Editing a minibinder against Pseudomonas YhbS

The target is the predicted N-acetyltransferase YhbS from Pseudomonas: MHVLIRAATVDDVDTLITIRTSVVQNHLSVEQMADLGITPQVLIDALRTARCAWVAEVDGQASAFSMVDLEAGEVFAMFVLPTHENLGLGRRLMAEAEAALFEHHDRVYLVTDGRDGIRANGFYQRLGWLKAGGADGDDVRYEKRRAR

The starting minibinder is: MISPFWFGLAKLHFRKLSRENIEKAIRKVRRYIRNAEELLRRSRDPFETEELQSVYNFYVRILEYLEELRARR

Predicted structure:
Amino acid sequence: MHVLIRAATVDDVDTLITIRTSVVQNHLSVEQMADLGITPQVLIDALRTARCAWVAEVDGQASAFSMVDLEAGEVFAMFVLPTHENLGLGRRLMAEAEAALFEHHDRVYLVTDGRDGIRANGFYQRLGWLKAGGADGDDVRYEKRRAR
Amino acid sequence: MISPFWFGLAKLHFRKLSRENIEKAIRKVRRYIRNAEELLRRSRDPFETEELQSVYNFYVRILEYLEELRARR
């Protein structure tokens, strides 16, 4: 088994969308998103502008990715295909995301669905993320500070 | 509900807009919110209601972000 972690490029855009839509559903339609200007071109532009996303390949197959908003200090994507869980991909992808964010921020954050259960919370907590106060509804906010 | 991924992309897009286009986006999103509210009031199908609620919540978060951008400009 061969694992490669690499930066995403514009050639990965369709793959990122495919991974994302393979693991989550029940969102605005493509048409509704496009009406707001939110199209694959947003991803293309982001990847051309900065190193802000990473892909994990397992035996040449893209199986997971992470993505950040460098200006906001946010990890807004961390997805692993179910068939490739428990291979340490999430940890390695988060390491890349955190390193990139901490170049510009002392404190970074992410938001996740509060219904994800103890496993999802344990994952971020083991990576040193802390639940932020004030979270409500179905969403949970985690924050992490740069290590000294 | 609404994935941080799609909202994250939305933020990347909206931050690039001019002040004029932010105002235009605010007017559009307010219209979409009112349309969603009307559909929610009429909805009698639980699956339709859940989808409409997700769409409404997303538009509200978008509006909040656009208003923050406007305030900074």

All structures here are computed, and every change in binding reflects a model's assessment of the interface rather than a measurement.

Round 1 makes G8I/R15V in the binder's first helix, and the modelled interaction gets much weaker. G8 only grazes target F76, while R15 forms salt bridges with target D69 and E71. The variant cannot be placed reliably, so lost charge pairing and crowding by isoleucine are both only possible explanations. The starting design remains the parent sequence.

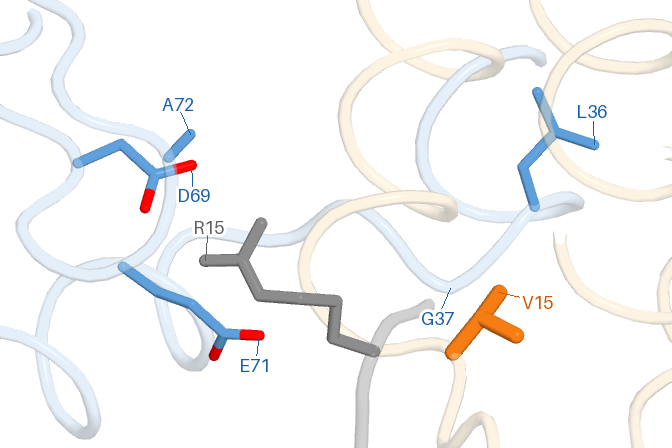
R15V is overlaid on the parent pose near target L36, G37, D69, E71 and A72, with the old side chain gray, the new one orange and target residues blue. Throughout, dashed lines are the polar contacts of just the one model drawn; the text counts only contacts that most of the models share.

Round 2, A10S/L12V/R15S in the same helix, also greatly weakens the modelled interaction and leaves the pose uncertain. In the parent, A10 rests against target I38, and L12 against target V42, D69 and F76. The edits reduce hydrophobic surface and remove the arginine together, so their effects cannot be separated.

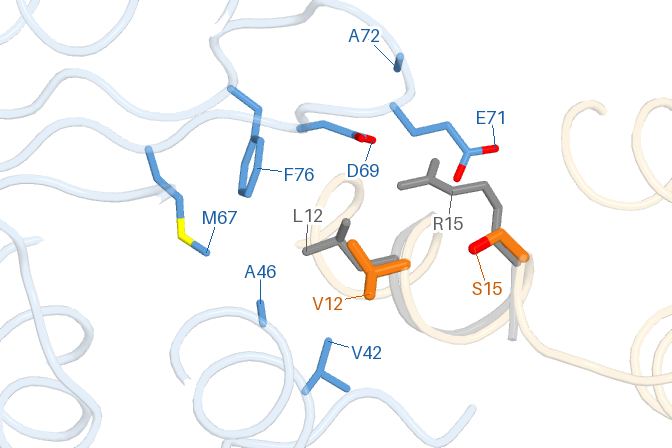
L12V and R15S are overlaid on the parent pose beside target V42, D69, E71 and F76.

With H13E in round 3, the modelled interaction is essentially unchanged. This first-helix histidine hydrogen-bonds to the backbone of target L36 and lies against G37 and V42. Glutamate keeps the packing, loses the bond and approaches the like-charged target D45, suggesting that the bond is dispensable. The edit is not kept.

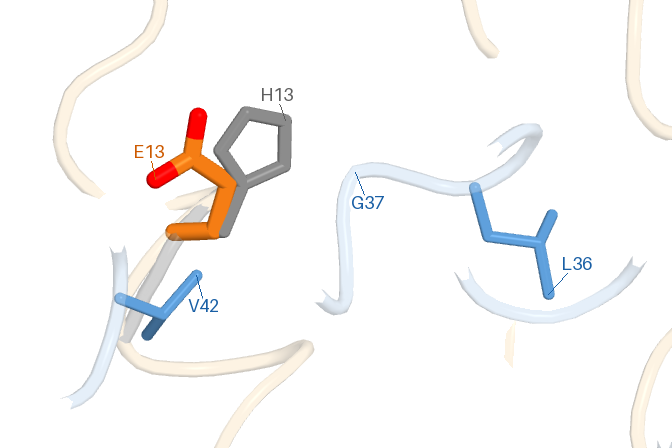
H13E is shown with target L36, G37 and V42.

Round 4 tries A10L, and the modelled interaction gets weaker. Leucine reaches target L36 as well as alanine's partner I38, while binder L12 loses touch with target V42. Extra contact does not help here, perhaps because a small side chain lets the helix sit closer.

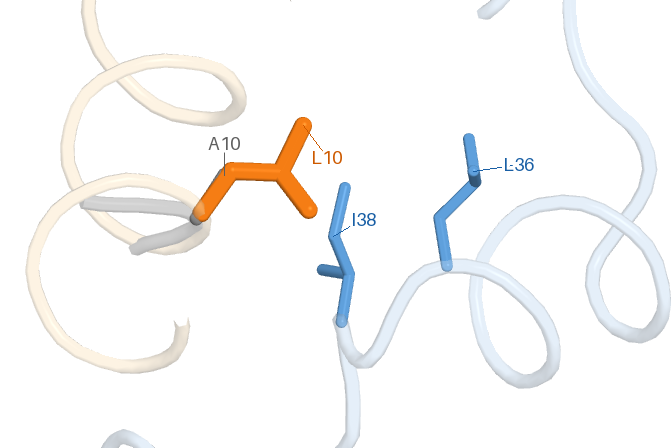
A10L is shown beside target L36 and I38.

In round 5, F5L/K11R/F58H gives a much weaker modelled interaction. The first helix's F5 occupies a pocket of target R20, L43, F65, F76, A77 and F79, and leucine retains only R20 and F65. R11 preserves lysine's salt bridge to target E74 but not its hydrogen bond to Y109. On the third helix, position 58 trades target L28 and I38 for H27, and the pose shifts. An underfilled pocket is a plausible cause, though it is not isolated.

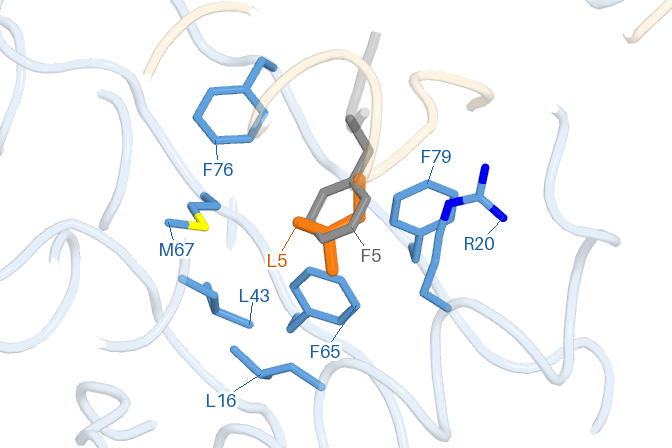
F5L is shown among target R20, L43, F65, F76 and F79.

Round 6 brings H13K/R61K, and the modelled interaction holds steady. K13 gives up the hydrogen bond to target L36 but still meets G37 and V42. On the third helix, position 61 moves its salt bridge from target D139 to D136, apparently an even exchange. Neither edit is retained.

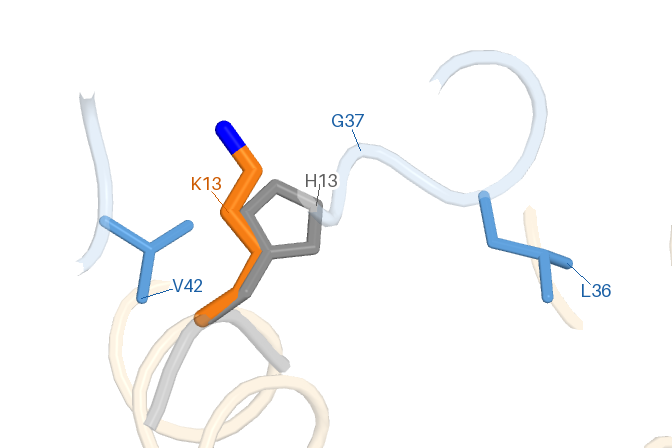
H13K appears with target L36, G37 and V42.

L9F/H13W/R61I, in round 7, weakens the modelled interaction sharply. On the first helix, L9 contacts target V42, L43 and F76; phenylalanine loses F76 and picks up I38 and T39. W13 lies against target L36 without the hydrogen bond, and I61 offers nothing in place of the bridge to target D139. Added bulk, lost charge or both could be responsible.

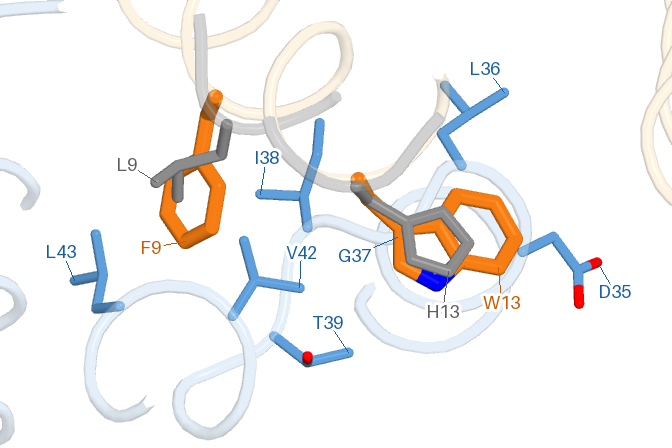
L9F and H13W are shown with target L36, G37, I38, T39, V42 and L43.

Round 8 tests H13K/S54D, leaving the modelled interaction about where it was. K13 behaves as before. Position 54 on the third helix, previously without a consistent partner, hydrogen-bonds to target H27, but there is no net benefit and the parent sequence stands.

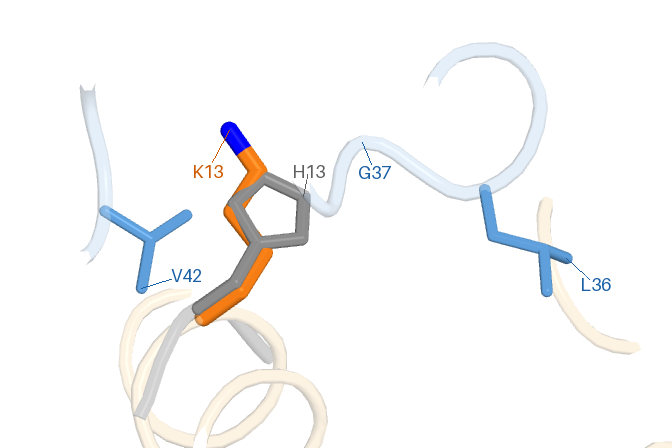
H13K is drawn next to target L36, G37 and V42.

After L12Q/Y59N in round 9, the modelled interaction is far weaker. L12 normally covers target V42 and F76, and the third helix's Y59 covers target L28 and L36. Polar amides probably suit these greasy surfaces poorly, although there is no dependable pose to show it.

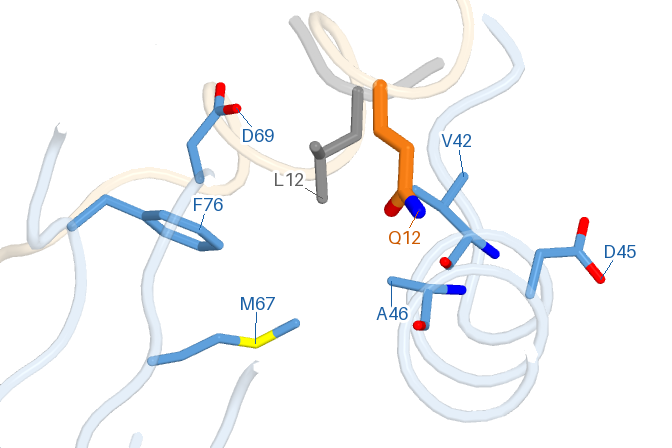
L12Q is overlaid on the parent pose near target V42, D69 and F76.

Round 10 combines A10R/H13F/V55F, and again the modelled interaction weakens greatly, with no clear placement. The parent's A10 faces target I38, H13 the L36 backbone, and V55, on the third helix, target L28. All the replacements are larger, and crowding at position 10 would agree with round 4.

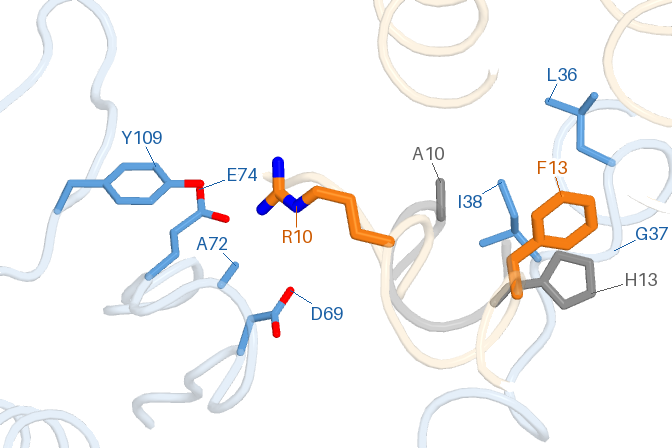
H13F and A10R are overlaid on the parent pose with target L36, G37, I38, E74 and Y109.

Round 11 makes P4Q, and the modelled interaction gets stronger. Near the start of the first helix, proline only brushes target F76 and V111. Glutamine settles against both and forms a backbone-to-backbone hydrogen bond with F76. Removing the proline ring frees an amide NH and loosens the backbone, which may let the N-terminus rearrange: binder M1 now reaches target V24, F79 and Y124, while S3 lets go of target R20. This variant becomes the parent sequence.

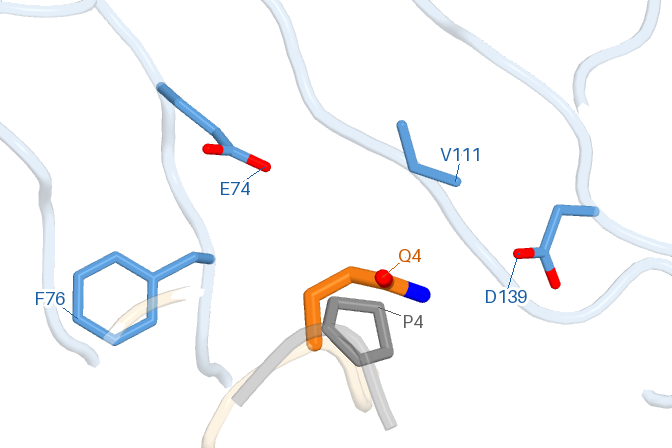
P4Q is shown with target E74, F76, V111 and D139.

In round 12, I2R/V29A strengthens the modelled interaction. In the N-terminal loop, I2 lies among target residues including F76, M78 and L110. Arginine instead rests on target V24 and makes a backbone hydrogen bond to R20, despite the positive R115 nearby. Binder F5 regains its packing with target F76, which may contribute. Position 29, on the second helix, only skims target L36 either way, so I2R is the likelier cause, though untested alone. Both edits carry forward.

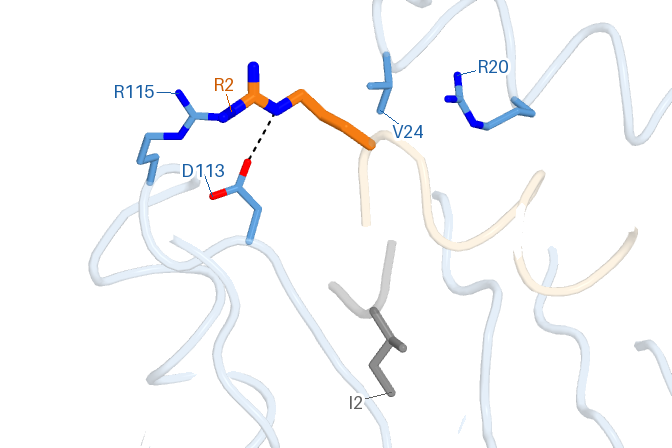
I2R is shown near target R20, V24, D113 and R115, with the old binder overlaid on the new pose.

Round 13 introduces R15Y/E51L/F58P, and the modelled interaction becomes much weaker. Y15 loses the bridges to target D69 and E71, the third helix's position 51 leaves target H27, and position 58 moves from target L28 to G37 and I38. Proline may also distort that helix. The binder adopts a different pose altogether, so no single loss can be blamed.

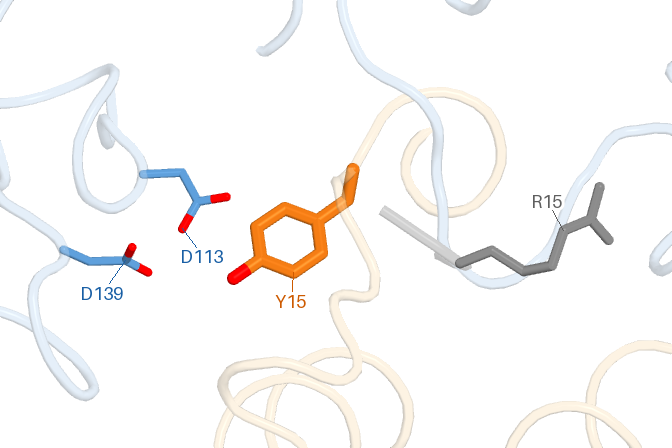
R15Y is shown near target D113 and D139, with the old binder overlaid on the new pose.

M1S/W6Y/L12I, in round 14, yields a stronger modelled interaction. At the binder's tip, serine exchanges methionine's largely hydrophobic contacts for a backbone hydrogen bond to target D139. On the first helix, Y6 keeps target R20, N26, L28 and M33, and I12 keeps target V42, D69 and F76. Binder R2 and S54 now engage target H27, and K11 bonds to target Y109. The gain may come from better overall seating, and all three edits join the parent sequence.

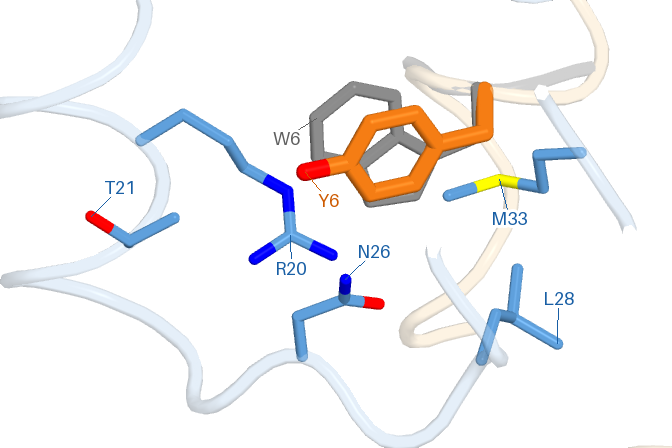
W6Y is shown among target R20, T21, N26, L28 and M33.

Round 15 tries F5W/I12F, and the modelled interaction weakens. Tryptophan stays in the pocket but swaps target F65 for I17. F12 abandons target V42, D69 and F76 for A46, and binder R61 loses a bridge to target D136. One or both rings may be too large for the site.

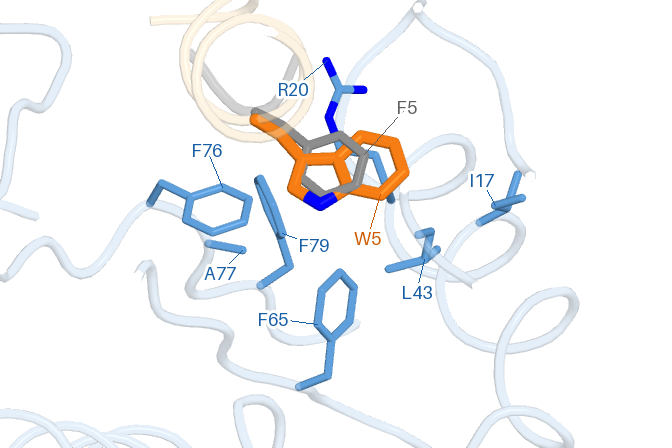
F5W is shown with target I17, R20, L43, F65, F76 and F79.

With F58Y/I62T on the third helix in round 16, the modelled interaction gets much weaker. Y58 keeps target L28 and I38 and adds L36, while position 62 remains marginal. Elsewhere, binder Y6 loses target L28, and binder H13 and K28 lose contacts with target L36. Hydroxyl groups may be unwelcome beside this hydrophobic patch, but the contacts do not explain so large a drop.

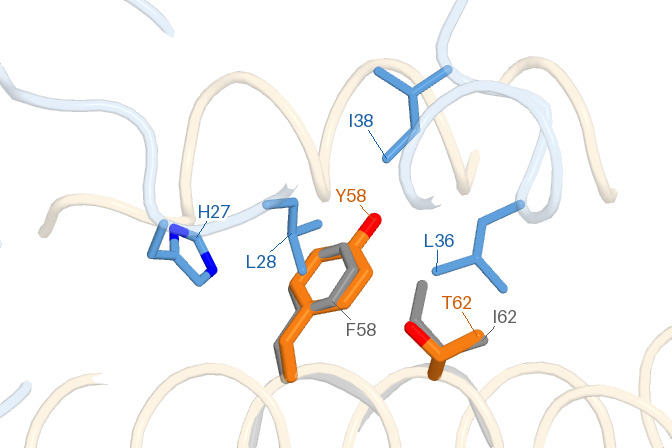
F58Y and I62T are shown with target H27, L28, L36 and I38.

The best design comes from round 14, carries M1S/I2R/P4Q/W6Y/L12I/V29A, and has a far stronger modelled interaction than the start: SRSQFYFGLAKIHFRKLSRENIEKAIRKARRYIRNAEELLRRSRDPFETEELQSVYNFYVRILEYLEELRARR

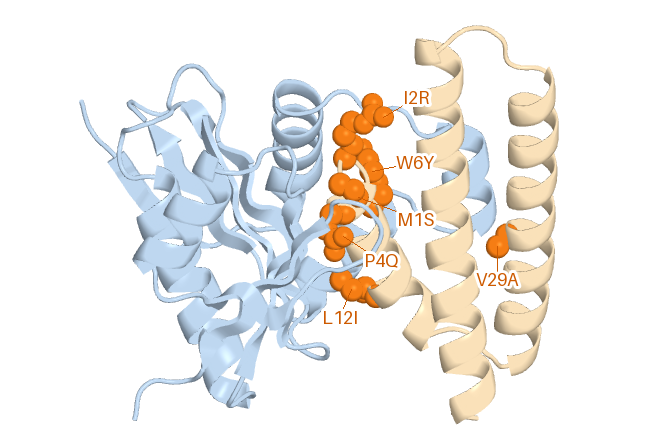
The final complex shows the target in pale blue and the binder in pale orange, with side chains that differ from the start as orange spheres.

The predictions favor a first helix with a closely fitted hydrophobic face: phenylalanine at 5 in the pocket of target F65, F76 and F79, an aromatic at 6, medium aliphatic side chains at 9 and 12, and alanine at 10. Beside that face, binder K11 and R15 pair with the target's acidic E74, D69 and E71, while binder Y32, F58 and Y59 cover the patch around target L28, L36 and I38. Glutamine is preferred to proline at 4, and the best design has serine and arginine at 1 and 2. Position 13 tolerates either charge. The predictions argue against enlarging position 10 and, less directly because those edits came in groups, against resizing F5, putting rings at 9 or 12, removing R15, or placing more polar residues or proline on the hydrophobic face.